# Editing a nanobody against a Panacea domain protein

The target is an antitoxin SocA-like Panacea domain-containing protein from Eubacteriales.

Target sequence: MEKDFEKSLNPHLQKAIDDYVQGEKDSVSYLDCLWGEVYGSINSDLWSGCLTAEQADYLRKKYLYAQEQEPKMDMKL

Starting nanobody, numbered sequentially along the chain: QVQLVETGGGSVQAGDSLTLSCAASERLSSIYEIGWYRQVPGKEREPVAALEIGSGIINYADSVEGRFTISRDNAKNTMYLRMSSLKPEDTAVYYCAAVARDSRGRWFTYWGQGTQVTVSS

Here is the predicted structure of the unmutated complex.
């Protein structure tokens, strides 16, 4: 799910996110560096007031925290 | 599950100082950033201060800069928020947070349950 504010992220933040997502797909050895670039770019926009705390948390959960919350399946095994 | 525990909250008068402490219930393997947030009932939680561990970069909300100091004691595995020149508008529940890896190497934000700070005029 994409929120409205996500459609107009600052270009530096959007590029950091795009590079990280591509790095995940490519299994690059420097993924931790790309992760840090996204995290730092979110913080830069948070502390300058371009993002609220909720918006920053949303982006971190979506892109940086690997935990996906799958729907609970009713399994009979 | 790792829990952060805040201590040091309480009621004080405007102009007083108060130091909050935050400790983890068990050791976190990698900490990227520590921080403090606060929330007034009916409002969104807002950032107060953060310290990025590797870089040493520190950020403060404009409303607290010059009055609050975030720090960490590596020997005690404890983080602090020293609050001076407290004002009634600093009244809130204060939460500590840590961005760290779990045992599988995945990143999370760990939160405390909060401690109340009340500043009377």
């Amino acid at each position: 799910m994409e929120k409205d504010f996500e459609k107009s992220l600052n270009p530096h933040l959007q590029k950091a996110i795009d590079d990280y997502v591509q790095g995940e797909k490519d299994s690059v050895s420097y993924l931790d560096c790309l992760w840090g670039e996204v995290y730092g770019s979110i913080n830069s926009d948070l502390w300058s007031g371009c993002l609220t705390a909720e918006q920053a948390d949303y982006l971190r959960k979506k892109y940086l925290y690997a935990q996906e919350q799958e729907p609970k399946m009713d399994m009979k095994l | 599950q790792v829990q952060l525990v805040e201590t040091g909250g309480g009621s004080v008068q405007a102009g007083d100082s108060l130091t909050l402490s935050c400790a983890a219930s068990e050791r976190l393997s990698s900490i990227y950033e520590i921080g403090w947030y606060r929330q007034v009932p009916g409002k969104e939680r807002e950032p107060v201060a953060a310290l990025e561990i590797g870089s040493g970069i520190i950020n403060y909300a404009d409303s607290v800069e010059g009055r609050f100091t975030i720090s960490r004691d590596n020997a005690k595995n404890t983080m602090y928020l020293r609050m001076s020149s407290l004002k009634p508008e600093d009244t809130a529940v204060y939460y500590c947070a840590a961005v760290a890896r779990d045992s599988r190497g995945r990143w999370f934000t760990y939160w405390g349950q909060g401690t109340q700070v009340t500043v009377s005029s």

All structures and binding effects described here come from computation, not from measurement.

## E33F

Problem: In the binder's CDR1, E33 hydrogen-bonds to target Y39 and N43 and rests against Y39. Suppose E33F were present. Would this candidate become a poorer binder?

Solution: Yes, a far poorer one is predicted, with no reliable bound arrangement. Phenylalanine adds bulk and cannot form those hydrogen bonds, which probably anchor the loop. The starting design remains the parent sequence.

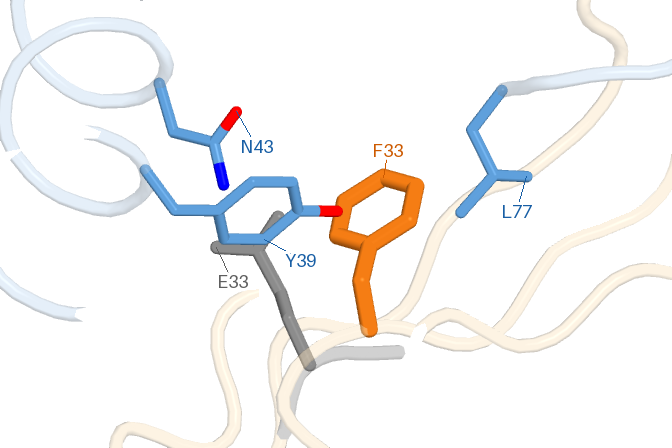
E33F beside target Y39, N43 and L77, with the old side chain gray, the new one orange and target residues blue. Only one of the repeated predictions is pictured each time, with dashes for its possible hydrogen bonds; the text goes by what most predictions agree on, which may be fewer bonds.

## R106K

Problem: Binder R106, in CDR3, lies against target A66. Could R106K weaken the interaction?

Solution: Unlikely; predicted binding stays similar. Lysine keeps the A66 contact, suggesting that another long, positive side chain serves equally well. The edit is not kept.

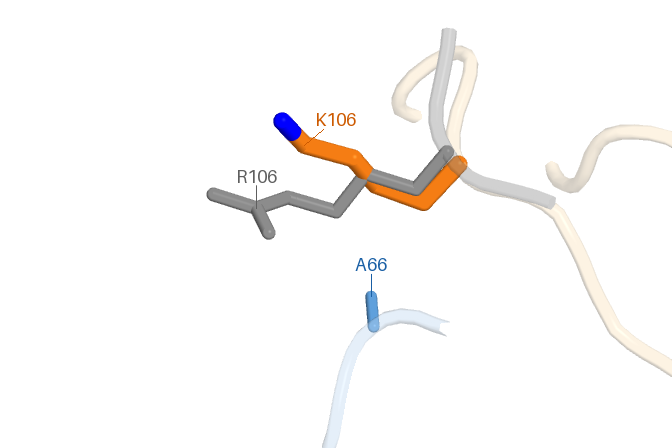
R106K beside target A66.

## F108V

Problem: Binder F108, in CDR3, only grazes target Y65. Explain what F108V does to binding.

Solution: It enhances predicted binding. Valine also just brushes Y65, and binder R101 loses its salt bridge to target D32, so the contacts do not explain the gain. This candidate becomes the parent sequence.

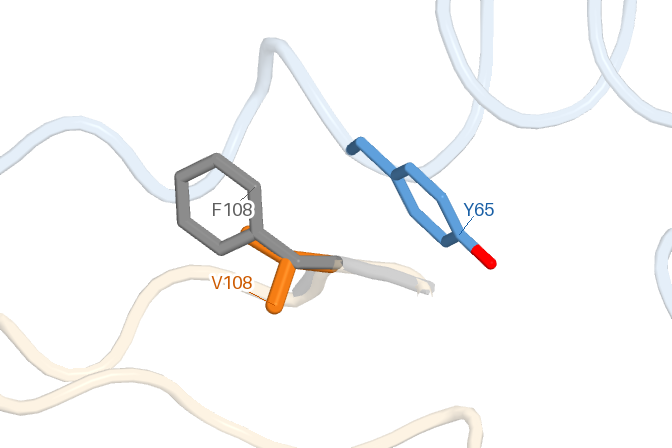
F108V near target Y65, with the old binder superimposed on the new pose.

## E52T

Problem: Binder E52, in CDR2, makes marginal contact with target N43. How would you characterise the impact of E52T on the bound state?

Solution: The modelled bound state is destabilised. Threonine has no lasting target contact and may be too short to reach the polar N43. E52 stays.

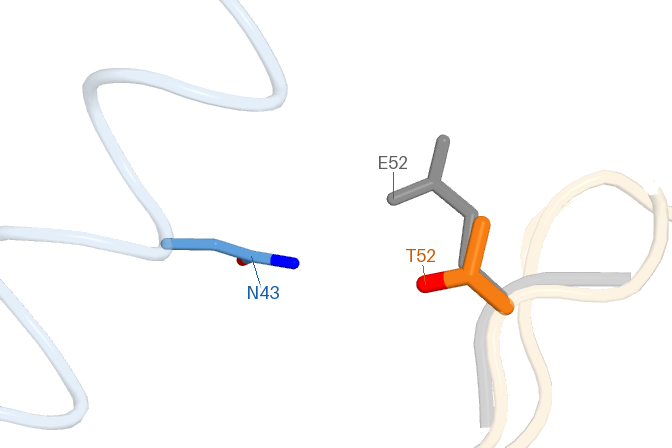
E52T near target N43.

## Y32G

Problem: Binder Y32, in CDR1, packs against target W35 and Y39. Suppose Y32G were present. Would the nanobody bind more poorly?

Solution: Yes, much more poorly in the prediction. Glycine makes no steady contact, and neighbouring binder E33 stops packing against Y39. The tyrosine ring probably covers this aromatic patch and supports the loop, so the parent sequence keeps it.

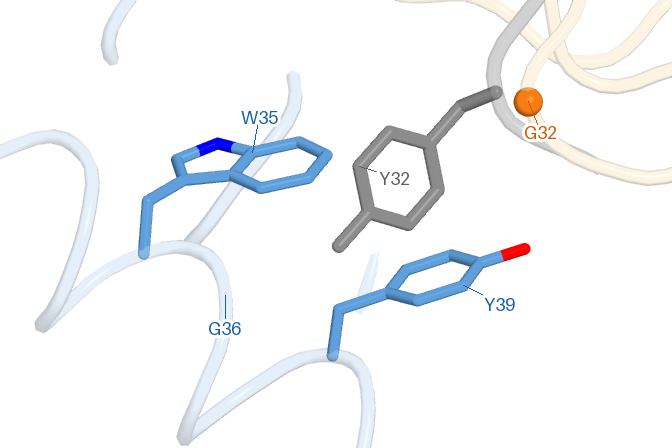
Y32G with target W35, G36 and Y39.

## Y32I and A50L

Problem: Binder Y32 meets target W35 and Y39, while A50, in CDR2, sits against target W47. Could Y32I with A50L weaken the interaction?

Solution: Yes, it likely weakens it greatly, and no dependable complex is predicted. Isoleucine lacks a flat ring and leucine may crowd W47, but the two effects cannot be separated. Neither edit is kept.

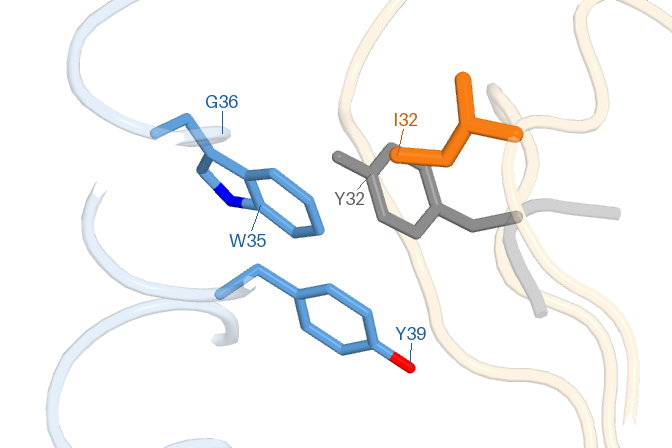
Y32I with target W35, G36 and Y39.

## V99F and R106Y

Problem: In the parent sequence's CDR3, V99 touches target Y39 and Y65, and R106 now lies against target E68. Explain what V99F with R106Y does to binding.

Solution: The pair severely impairs predicted binding, leaving the docking uncertain. Crowding at 99 or loss of the positive charge at 106 could be responsible. Both edits are dropped.

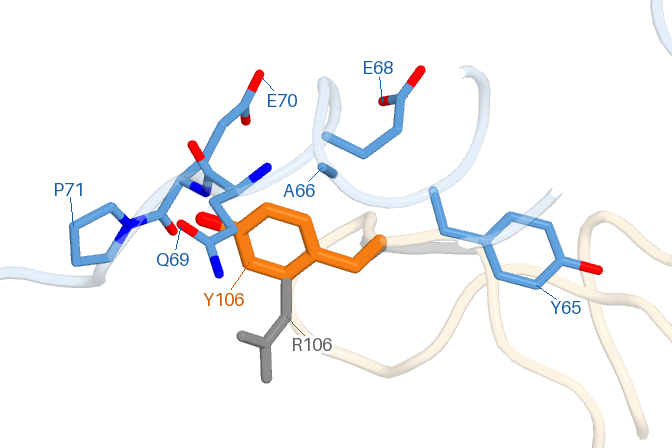
R106Y with target Y65, A66 and E68 to P71, the candidate overlaid on the earlier design's pose.

## T109Q

Problem: Binder T109, in CDR3, hydrogen-bonds to target Y65. How would you characterise the impact of T109Q on the bound state?

Solution: Its predicted stability is essentially unaltered. Glutamine packs against Y65 instead of bonding to it. Binder R101 regains its salt bridge to target D32, and binder W107 trades its Y65 contact for a backbone hydrogen bond with target A66. These changes seem to cancel, and the parent sequence stands.

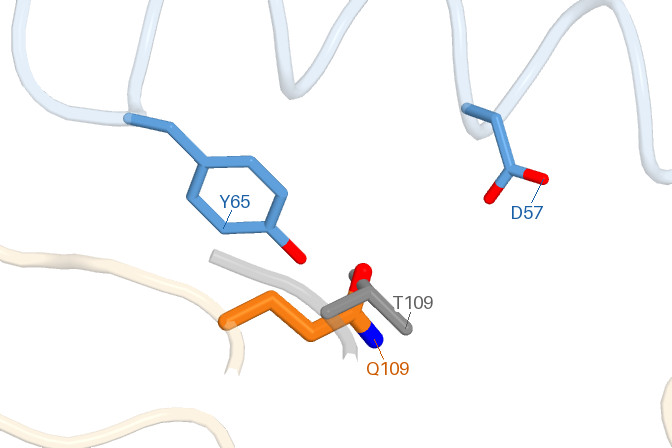
T109Q with target D57 and Y65.

## R101K and T109Q

Problem: In the parent sequence, CDR3 residue R101 has no steady partner, and T109 hydrogen-bonds to target Y65. Suppose R101K and T109Q were both present. Would this be a poorer binder?

Solution: No, a better one is predicted. K101 forms a salt bridge with target D32, Q109 packs against Y65, and binder W107 again swaps Y65 for the backbone bond to target A66. In the framework, P47 shifts from target L46 to A53, which binder Y37 leaves.

Since T109Q alone changes little, lysine appears to make the difference, at least alongside Q109. Arginine also reaches D32 in that setting, so the salt bridge alone does not explain the gain. Both edits enter the parent sequence.

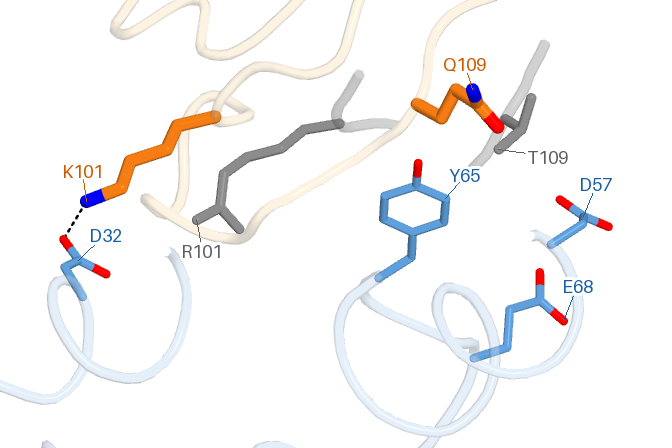
R101K and T109Q with target D32, D57, Y65 and E68.

## E33D and W107M

Problem: Binder E33 hydrogen-bonds to target Y39 and N43 and packs against Y39. Binder W107, in CDR3, rests on target W35 and bonds backbone to backbone with A66. Could E33D with W107M weaken the interaction?

Solution: Yes, it is expected to weaken it sharply. All these contacts persist, so they do not account for the loss. The shorter acid may strain the fit, or methionine may cover W35 less well. Neither edit is kept.

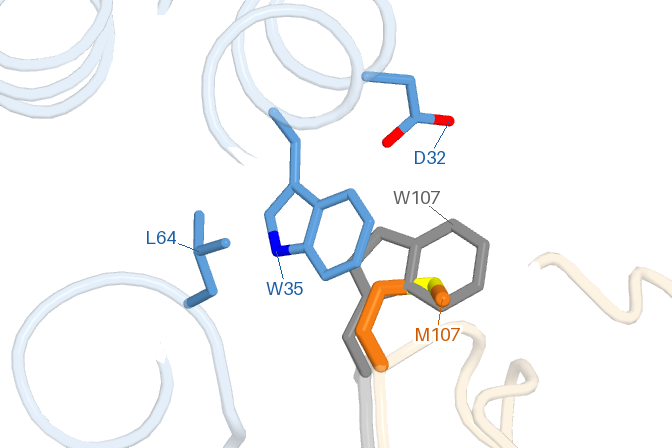
W107M with target D32, W35 and L64.

## V99I

Problem: Binder V99 now nestles among target W35, Y39 and Y65. Explain what V99I does to binding.

Solution: It greatly impairs predicted binding. Isoleucine still touches Y39 and Y65 but loses W35. Even one extra carbon seems too much for the space between these rings, and valine stays.

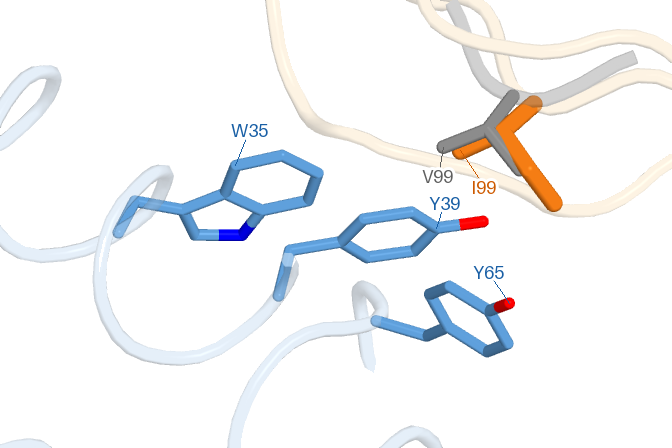
V99I with target W35, Y39 and Y65.

## V99F

Problem: Binder V99 contacts target W35, Y39 and Y65. How would you characterise the impact of V99F alone on the bound state?

Solution: The modelled bound state is strongly destabilised, with no trustworthy placement of the binder. The ring probably overfills the pocket, which could by itself explain the earlier result with R106Y. The edit is discarded.

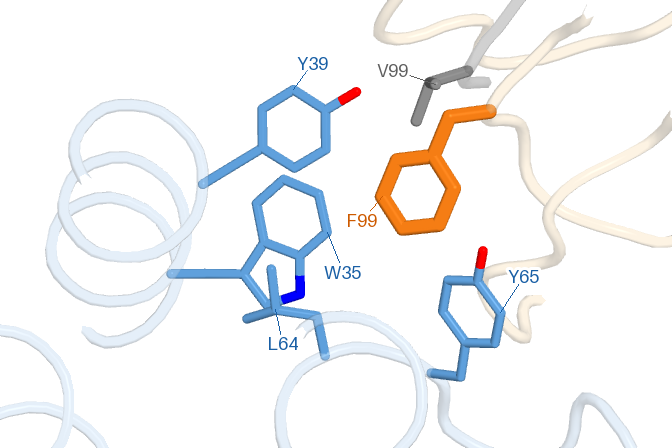
V99F with target W35, Y39, L64 and Y65.

## N59Q

Problem: Binder N59, in CDR2, lies against target W47. Suppose N59Q were present. Would the nanobody become a poorer binder?

Solution: Yes, a poorer one is predicted. Glutamine still meets W47, but binder P47 moves from target A53 to L46, and binder K101 loses its salt bridge to target D32. The longer side chain may nudge the whole nanobody out of position. N59 stays.

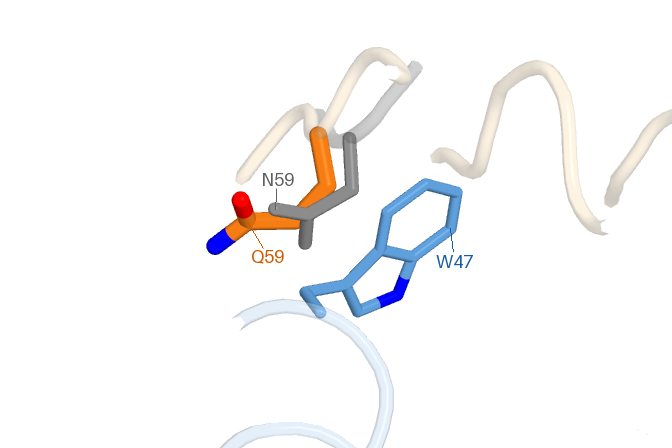
N59Q beside target W47.

## W107F

Problem: Binder W107 packs against target W35 and shares a backbone hydrogen bond with A66. Could W107F weaken the interaction?

Solution: Yes, it likely does. Phenylalanine keeps both contacts and also touches target D32, while binder E52 gains a hydrogen bond to target N43. These additions do not explain the predicted loss; perhaps tryptophan's larger ring system fills the site better. W107 is retained.

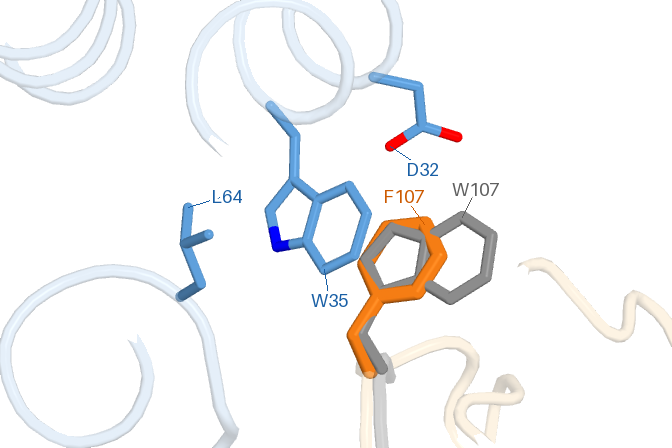
W107F with target D32, W35 and L64.

## K101I

Problem: Binder K101 forms a salt bridge with target D32. Explain what K101I does to binding.

Solution: It impairs predicted binding. Isoleucine finds no steady partner, and binder P47 slips from target A53 to L46. An uncharged side chain cannot pair with aspartate, which probably explains the loss. Lysine stays.

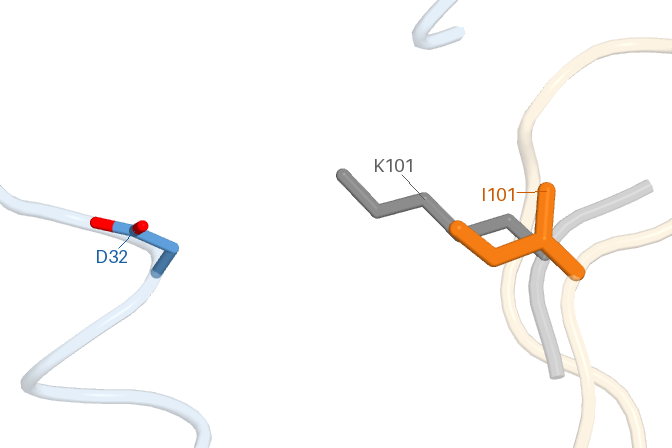
K101I near target D32.

## R106I

Problem: In the current parent sequence, R106 rests against target A66. How would you characterise the impact of R106I on the bound state?

Solution: The bound state is predicted to be destabilised. Isoleucine makes no lasting contact, although binder P47 picks up target L46. Given that lysine is tolerated, length or positive charge probably matters beside this target loop. The edit is dropped.

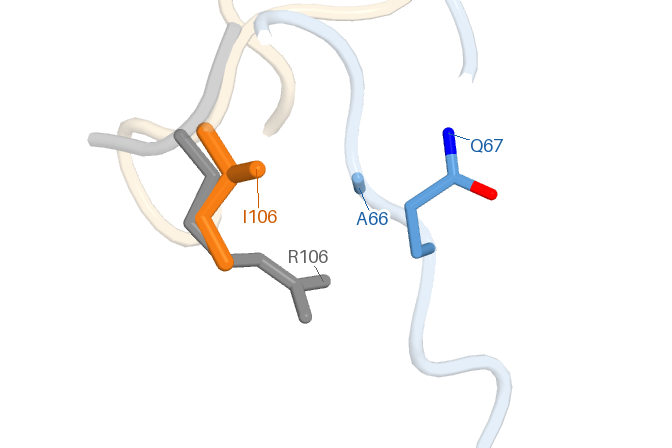
R106I near target A66 and Q67.

## V99Y

Problem: Binder V99 sits between target W35, Y39 and Y65. Suppose V99Y were present. Would this candidate be a poorer binder?

Solution: Yes, a far poorer one in the prediction, which settles on no convincing complex. Like isoleucine and phenylalanine, tyrosine is presumably too large for the pocket. The parent sequence is unchanged.

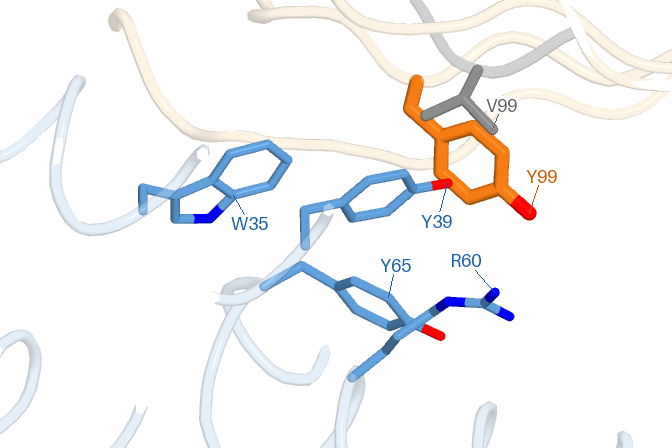
V99Y with target W35, Y39, R60 and Y65.

## K101R and W107Y

Problem: Binder K101 pairs with target D32, and binder W107 contacts target W35 and the A66 backbone. Could K101R with W107Y weaken the interaction?

Solution: Yes, weaker binding is expected, although the salt bridge, packing and backbone bond all survive. Earlier candidates favor lysine over arginine at 101 and tryptophan over a single ring at 107, so either edit may contribute. Neither is kept.

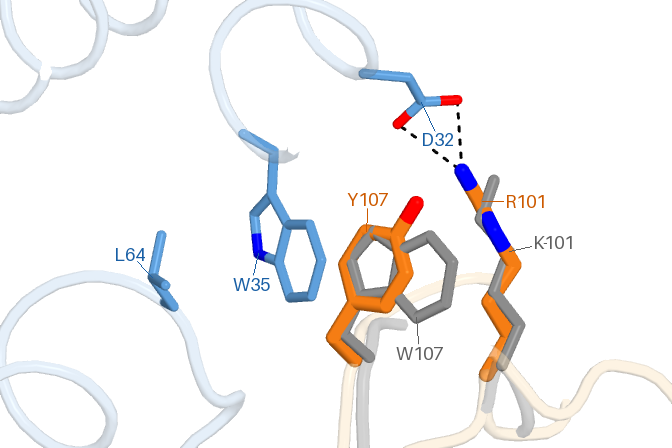
K101R and W107Y with target D32, W35 and L64.

## K101H and W107I

Problem: Binder K101 bridges to target D32, while binder W107 meets target W35 and the A66 backbone. Explain what K101H with W107I does to binding.

Solution: The pair impairs predicted binding severely. Histidine, shorter and mostly uncharged, has no steady partner. Isoleucine keeps tryptophan's contacts and adds target Y65. Binder E52 gains a hydrogen bond to target N43, but binder Y32 loses target Y39. The missing charge and missing rings may both matter, and the parent sequence stands.

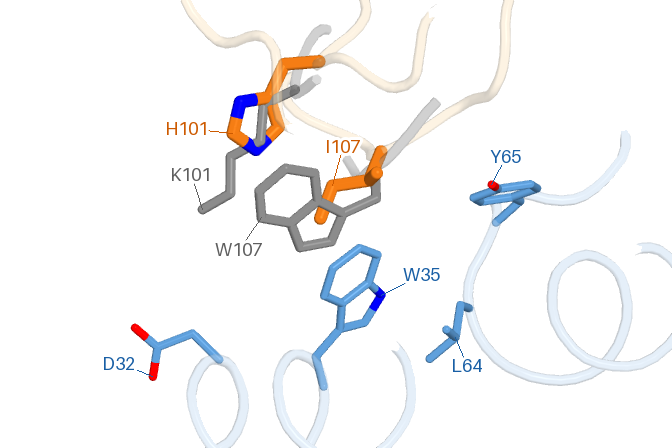
K101H and W107I with target D32, W35, L64 and Y65.

## What this target wants from a binder

The best design carries R101K, F108V and T109Q. It is predicted to bind far better than the starting nanobody, with a confidently modelled interface.

Final sequence: QVQLVETGGGSVQAGDSLTLSCAASERLSSIYEIGWYRQVPGKEREPVAALEIGSGIINYADSVEGRFTISRDNAKNTMYLRMSSLKPEDTAVYYCAAVAKDSRGRWVQYWGQGTQVTVSS

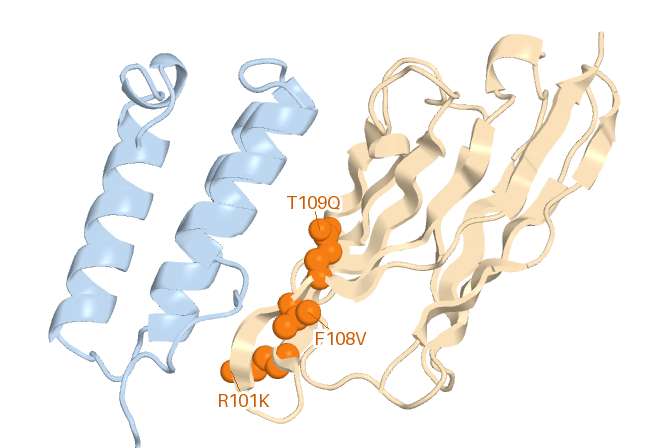
The final complex, with the target pale blue, the binder pale orange and side chains that differ from the start as orange spheres.

The predictions favor close packing around target W35, Y39 and Y65: tyrosine at binder position 32, a small valine at 99 and tryptophan at 107, whose backbone also bonds to target A66. Beside Y65, they prefer valine to phenylalanine at 108, for unclear reasons, and accept glutamine at 109.

Around this core, they favor binder E33 bonding to target Y39 and N43, binder E52 near N43, lysine at 101 facing target D32, and a long, positive side chain at 106. Binder P47, A50 and N59 form a second patch against target W47. Binder E44 remains close to the like-charged target E54, a possible liability that no candidate tests.

The predictions argue against enlarging 99, lengthening 59, removing the ring at 32, shrinking 107, or placing hydrophobic side chains at 33, 101 or 106. Even chemically similar replacements that keep the same partners can lower predicted binding, so size and shape deserve as much attention as the contacts themselves.